# Designing a minibinder against a ribosomal protein acetyltransferase

The site on bacterial [ribosomal protein bS18]-alanine N-acetyltransferase posed a mixed chemical problem. Greasy and aromatic side chains lay among charges and exposed backbone, so a binder had to cover nonpolar surface without stranding polar groups. Every structure and binding outcome here was computed, and none was measured.

Target sequence: MDFYIKNVSKNDLAEILEIEKVCHARPWDEKAFNVEISKFFSALSFFFAARDKASDRLLGYIIADKIADYAHISNVAVAPEFRKNGIATGLLKQVERQVFAAGLSSLTLEVRENNEAALEMYKKFGYEIKGRRPKFYEDKYDGLIMWKRL

Starting binder, 91 residues: SAEKELEEAAKKSPKAKKLYEKAKEIPKSKKALKETIDILSNETFSKEDREIILNIASLLMDVKGIDRESLSSIIAILRIAGMGSGGYFSL

Here is the predicted structure of the unmutated complex.
């Protein structure tokens, strides 16, 4: 599948909100996404989308937030019908590149304890499990805390 | 005022208050960052706690006198606790 990565702007929000609603049990609202867009010029947010080169459809997105001298990946989503096409990998590479370029040395994230595909992907990228957040997902599944030194 | 509403919201949840107070120290202390991450790792937040945390995060957007970088960091941490990570479906 042939796709390109771009910075998110307000013109992307309607498509992002549709994907957000189908991708997790507690979707972010529009205000939360607008806050992330507003942080872009100060390098406090790293917000990228993947679009199909042929159709220009929005395929997925990634958000990372600067927290002091780290970045935290707070949202990653790929539209269900486009999964297993390297989109999440491309988004993660872009975030890591830009976080490093901004002078930050580490990335952290949470992943649902039973999400084997995501765990495998993050381990391949060099993320290591460093802890867990009890009942983080749906008051039921632990979130595994993963870190990578860039 | 946003500050008064924030104080009243924080009184409703000792866990939300603890997290917010520790997160406010992050701009001044690397130790505070580690301690805040430890709170996120070791504490269980009820649905009610998470709703209060998200309310505090929203009110902070209207508070004056906090520098932009500090405010962004505090809000990001409160979102981690209140919303969890957004759903990720690796594909």
């Amino acid at each position: 599948m042939d796709f390109y990565i771009k910075n998110v702007s307000k013109n992307d929000l309607a498509e992002i909100l549709e994907i957000e609603k189908v991708c997790h049990a507690r979707p972010w609202d529009e205000k939360a996404f607008n806050v992330e867009i507003s942080k872009f010029f100060s390098a406090l947010s790293f917000f990228f989308a993947a679009r199909d080169k042929a159709s220009d459809r929005l395929l997925g997105y990634i958000i990372a937030d600067k927290i002091a001298d780290y970045a935290h990946i707070s949202n990653v989503a790929v539209a269900p019908e486009f999964r297993k096409n390297g989109i999440a990998t491309g988004l993660l590479k872009q975030v890591e590149r830009q976080v490093f370029a901004a002078g930050l040395s580490s990335l952290t994230l949470e992943v649902r304890e039973n999400n084997e595909a995501a765990l495998e992907m993050y381990k391949k990228f060099g993320y290591e499990i460093k802890g867990r957040r009890p009942k983080f997902y749906e008051d039921k599944y632990d979130g595994l805390i993963m870190w990578k030194r860039l | 005022s946003a500050e008064k509403e924030l104080e009243e919201a924080a009184k409703k949840s000792p866990k939300a208050k603890k997290l917010y107070e520790k997160a406010k120290e992050i701009p001044k202390s690397k130790k505070a960052l580690k301690e805040t991450i430890d709170i996120l790792s070791n504490e269980t937040f009820s649905k009610e706690d998470r709703e209060i945390i998200l309310n505090i995060a929203s009110l902070l957007m209207d508070v004056k006198g906090i520098d932009r970088e500090s405010l962004s960091s505090i809000i990001a941490i409160l979102r981690i606790a209140g919303m969890g990570s957004g759903g990720y479906f690796s594909l």

The binder began with its third, fourth and fifth helices and its tail against the target. Each candidate was made from the best design so far and compared with it.

## Candidate 1: L33D

L to D at position 33 replaced a leucine resting on target Y70. The predicted hold on the target loosened, and the starting design stayed. No reliable pose emerged, perhaps because a carboxylate was a poor partner for an aromatic face.

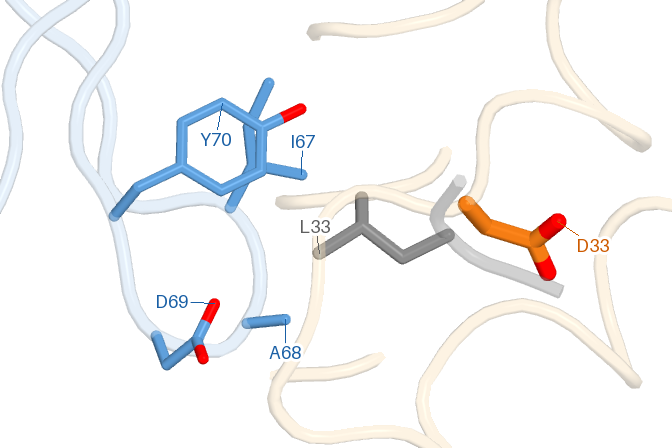
L33D near target Y70, with the old side chain gray, the new one orange and target residues blue. Throughout, dashed lines are the polar contacts of just the one model drawn; the text follows the consensus of the predictions, so the two can differ.

## Candidate 2: K30L and K47L

K to L at positions 30 and 47 replaced lysines that grazed target D69, and target R26 and D139, respectively. Computed binding was much weaker, and the pair was dropped. The binder could not be placed confidently; losing positive charge near the aspartates may have mattered.

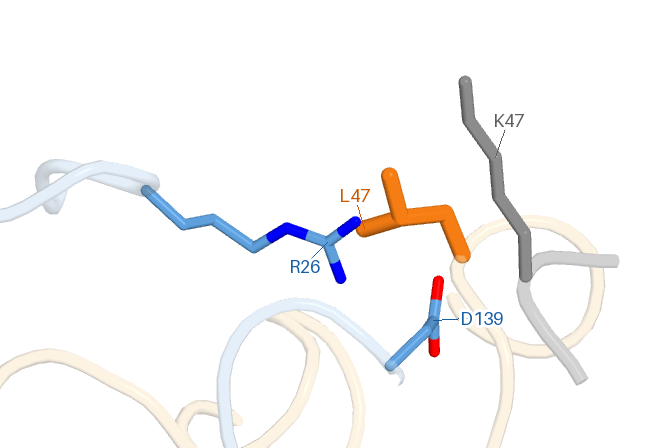
K47L, overlaid on the earlier pose, near target R26 and D139.

## Candidate 3: G86P

G to P at position 86 altered a tail residue whose backbone hydrogen-bonded to that of target S74. Predicted binding was higher, making this the best design so far. Proline packed against target H24 and N75, while binder G87 and F89 gained backbone hydrogen bonds to target N115 and R83. Its ring probably stiffened the tail in a useful shape.

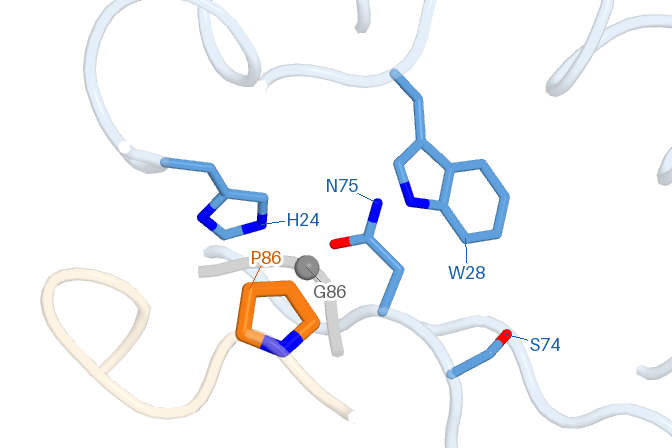
G86P among target H24, W28, S74 and N75.

## Candidate 4: P27A and S90G

P to A at position 27 changed a residue without steady target contact. S to G at position 90 removed a serine that hydrogen-bonded to the backbone of target V76 and V78. The modelled hold tightened, and both substitutions were carried forward.

The new residues only brushed the target, but binder A32 now packed on target Y70, and binder L33 reached target T108 and W147. The binder may have settled differently, though neither substitution could be credited alone.

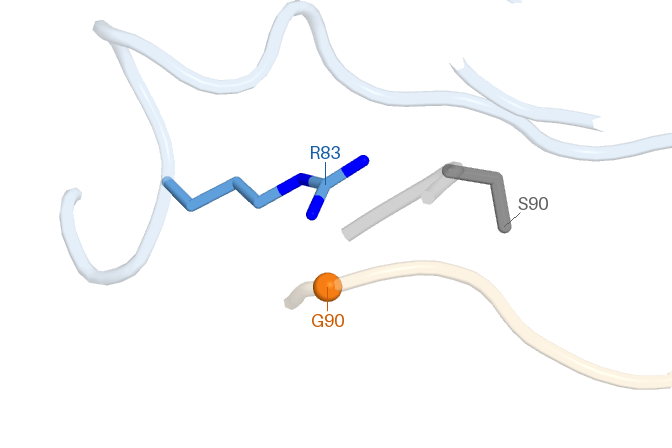
S90G near target R83, with the old binder overlaid on the new pose.

## Candidate 5: K30S and L33A

K to S at position 30 shortened a lysine grazing target D69, and L to A at position 33 trimmed the leucine touching target Y70, T108 and W147. The computation gave far weaker binding, so neither was kept. Alanine retained only Y70, and binder L40 left target I145, suggesting looser packing along the third helix.

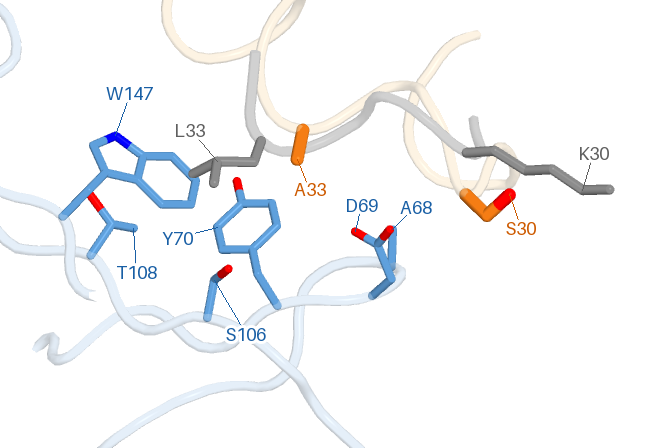
L33A and K30S near target D69, Y70, T108 and W147.

## Candidate 6: M83F and S85N

M to F at position 83 replaced a methionine lying against target R26 and W28. S to N at position 85 replaced a serine hydrogen-bonded to target H72, I73, E110 and Y137. Predicted binding was much lower, with no dependable pose, and both were discarded. Asparagine may have disrupted the serine's network, or the rigid ring may have fitted poorly.

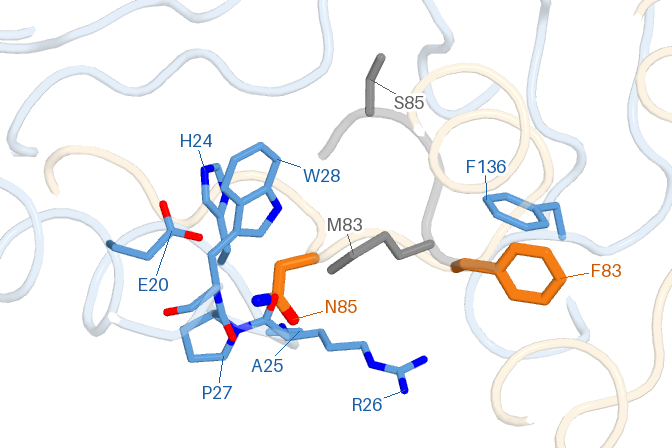
S85N and M83F, overlaid on the earlier pose, near target H24, R26 and W28.

## Candidate 7: R68Q and G90E

R to Q at position 68 replaced an arginine that hydrogen-bonded to target S42 and packed on L44. G to E at position 90 changed a glycine skimming target V78 and R83. The predicted hold was essentially unchanged, and the pair was not adopted. Glutamine only grazed L44 and glutamate found no steady partner, so the lost contacts seemed dispensable.

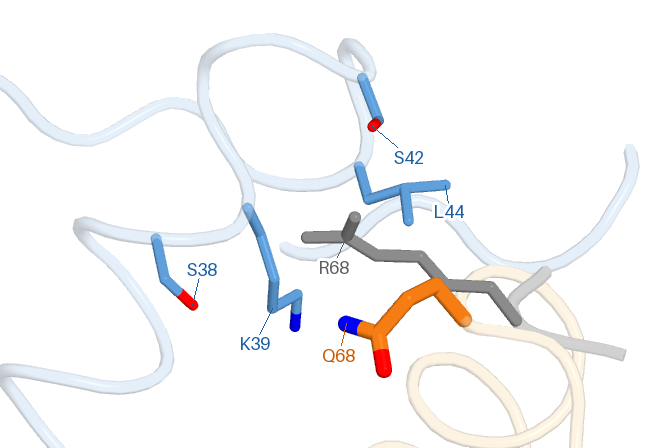
R68Q near target S42 and L44.

## Candidate 8: L33I and A76F

L to I at position 33 reshaped the side chain touching target Y70, T108 and W147. A to F at position 76 enlarged one lying against target D65 and I67. Computed binding was far weaker, and both were rejected. Isoleucine made no steady contact, and phenylalanine kept only I67. Either the altered branching or the added bulk could have displaced the helices.

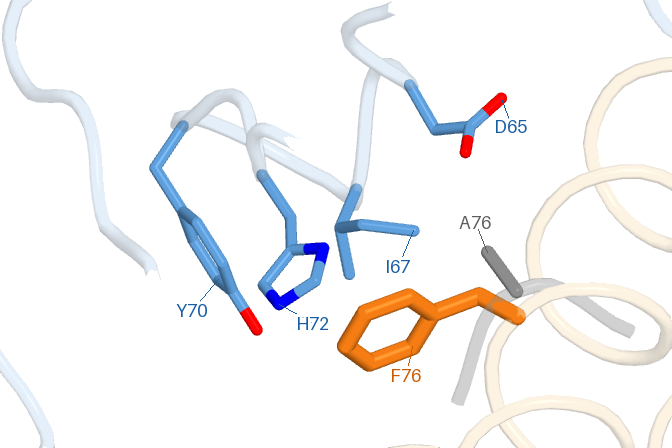
A76F near target D65, I67, Y70 and H72.

## Candidate 9: L54F and E69Y

L to F at position 54 changed a residue just reaching target R26. E to Y at position 69 removed a glutamate that packed on target L44 and formed a salt bridge with K66. Modelled binding was much lower, and neither was retained. Without a trustworthy pose, the cause stayed uncertain; two bulky rings may have been hard to accommodate.

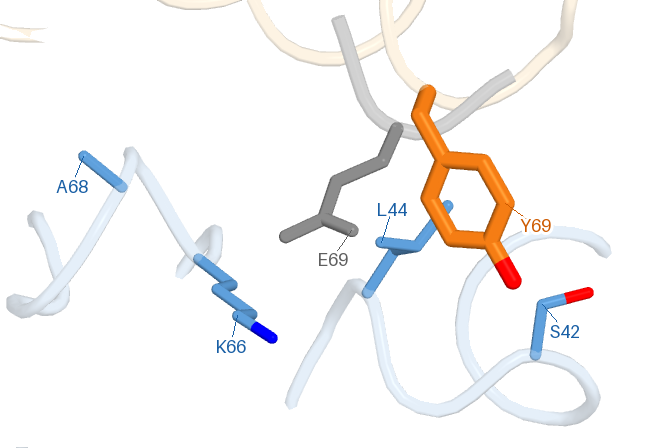
E69Y near target L44 and K66.

## Candidate 10: R68Q

R to Q at position 68, now alone, again replaced the arginine touching target S42 and L44. The computed hold stayed about the same, and arginine remained. Glutamine packed on L44 without bonding to S42, suggesting that this hydrogen bond added little.

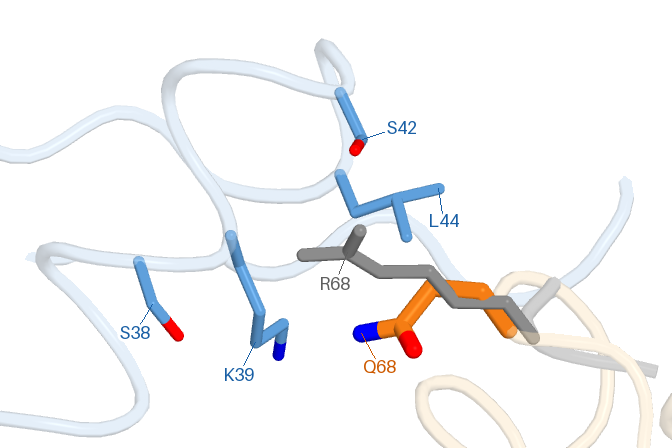
R68Q near target S38, S42 and L44.

## Candidate 11: E69P and F89Y

E to P at position 69 removed the glutamate touching target L44 and K66. F to Y at position 89 added a hydroxyl to a ring packed on target V76, M121 and Y122. Computed binding was about the same, and neither was adopted. Proline kept L44, and tyrosine moved to target H24. The K66 salt bridge therefore appeared expendable.

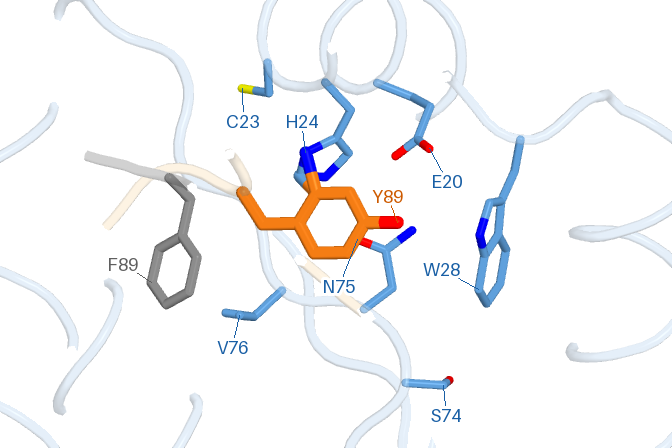
F89Y near target H24 and V76.

## Candidate 12: I80E

I to E at position 80 replaced an isoleucine that packed on target H72 and hydrogen-bonded through its backbone to R133. Predicted binding was far lower, and isoleucine stayed. No credible pose was found. Burying a carboxylate near target E110 probably cost hydration and added repulsion.

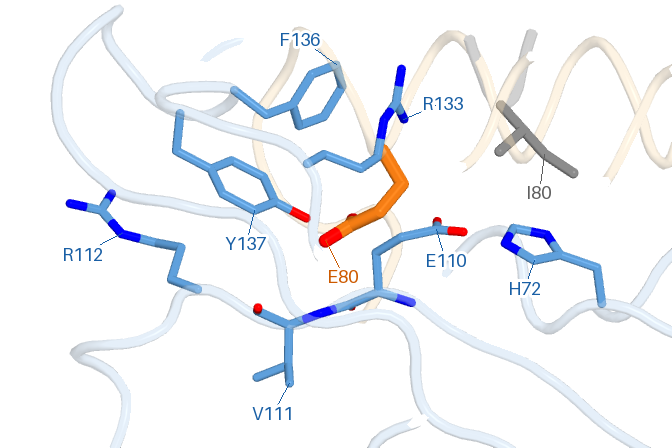
I80E, overlaid on the earlier pose, near target H72, E110 and R133.

## Candidate 13: F45L and G90L

F to L at position 45 and G to L at position 90 changed residues that grazed target R133, and target V78 and R83, respectively. The predicted hold loosened sharply, and both were dropped. Binder L45 had no steady contact, while L90 packed on target R83. Binder L33 lost target T108 and W147, a distant effect that the local contacts did not explain.

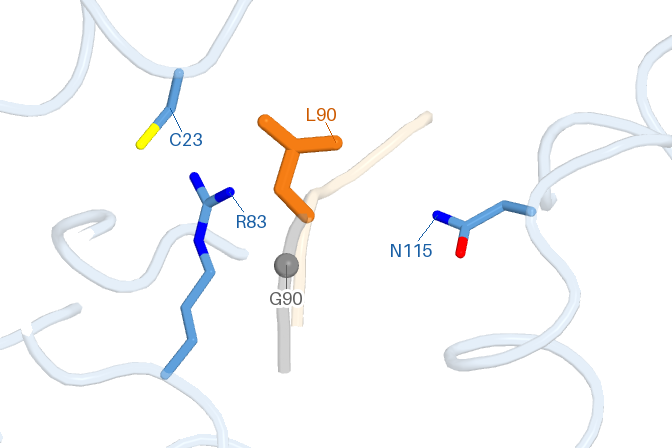
G90L near target C23, R83 and N115.

## Candidate 14: L33A

L to A at position 33, by itself, trimmed the leucine touching target Y70, T108 and W147. Computed binding was much weaker, so leucine stayed. Alanine made no steady contact, and binder A32 and T36 also lost target Y70. In this background, leucine apparently helped seat the third helix.

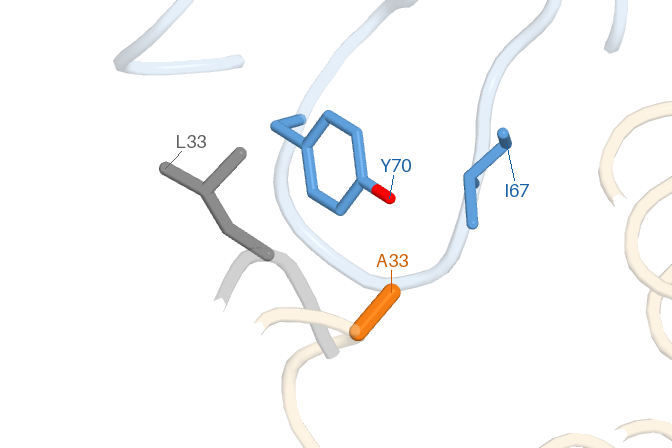
L33A near target I67 and Y70, with the old binder overlaid on the new pose.

## Candidate 15: A27L and L91Q

A to L at position 27 enlarged a residue brushing target A68. L to Q at position 91 replaced a leucine packed on target A117, A118 and M121, its backbone bonded to K84. Predicted binding was far lower, with no convincing pose, and both were rejected. A polar amide may have suited that greasy patch poorly, though crowding at position 27 was also possible.

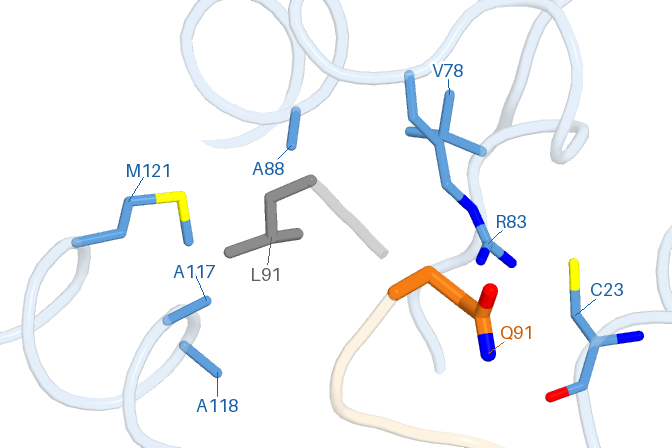
L91Q, overlaid on the earlier pose, near target A117, A118 and M121.

## Candidate 16: R68H and F89W

R to H at position 68 replaced the arginine touching target S42 and L44. F to W at position 89 enlarged the ring on target V76, M121 and Y122. The modelled hold was about the same, and neither was kept. Histidine retained L44, while tryptophan only skimmed target C23, R83 and N115. Neither position seemed to need an exact fit.

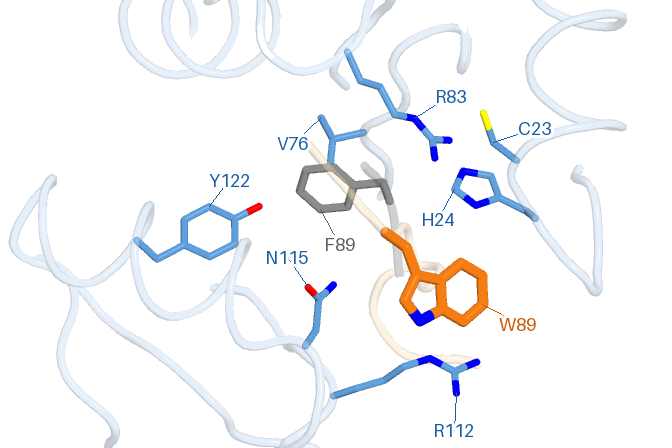
F89W near target C23, R83 and N115.

## Candidate 17: L33A and M83I

L to A at position 33 trimmed the leucine on target Y70, T108 and W147. M to I at position 83 replaced the methionine on target R26 and W28. Computed binding was tighter, and both were carried forward.

Alanine kept Y70, and isoleucine just reached target F136. Binder I37 now packed on target W147, and the backbone of binder A32 bonded to target D69. Since L33A alone had fared badly, isoleucine probably allowed a seating that tolerated the smaller residue. M83I was never tried alone.

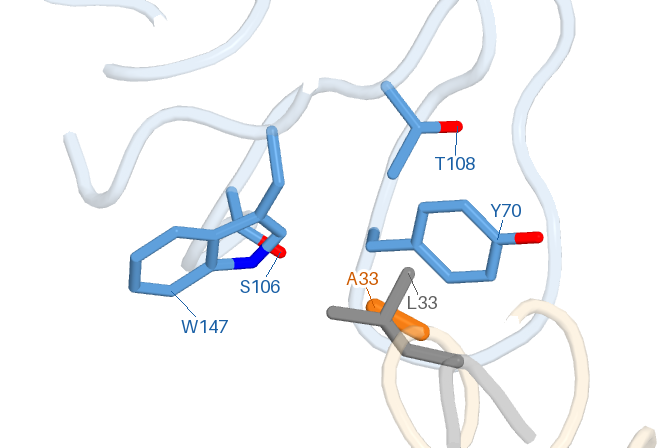
L33A near target Y70, T108 and W147.

## What this target wants from a binder

Candidate 17 was the best overall, with a confidently modelled interface and predicted binding far stronger than the start's. It carried P27A, L33A, M83I, G86P and S90G.

Final binder: SAEKELEEAAKKSPKAKKLYEKAKEIAKSKKAAKETIDILSNETFSKEDREIILNIASLLMDVKGIDRESLSSIIAILRIAGIGSPGYFGL

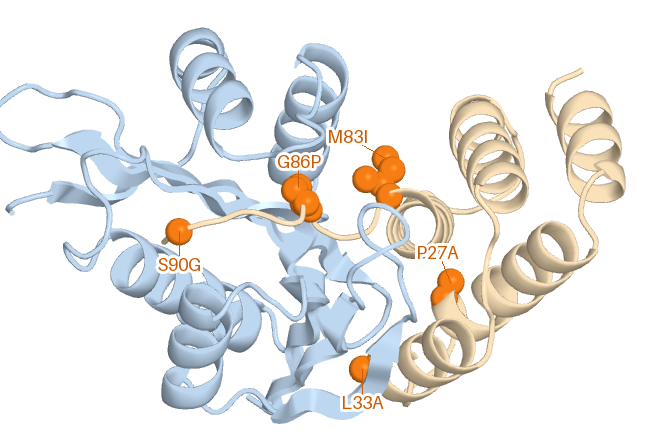
The whole final complex, with the target pale blue, the binder pale orange and side chains differing from the start as orange spheres.

The predictions favored nonpolar packing along two helices. Binder A32 and A33 covered target Y70, I37 reached target I145 and W147, A76 and I77 met target I67, and I80 lay on target H72. Position 33 depended on context, favoring leucine alongside M83 but accepting alanine alongside I83.

In the tail, they favored proline at 86 against target H24 and N75. Designs that fared well also kept a small hydrogen-bonding serine at 85 by target E110 and a leucine at 91 on target A118 and M121. Position 68 accepted other polar residues, and position 89 other aromatics.

The predictions disfavored carboxylates at positions 33 and 80. Bulky aromatics at 54, 69, 76 and 83 also accompanied large predicted losses, though always in paired substitutions that left the blame uncertain.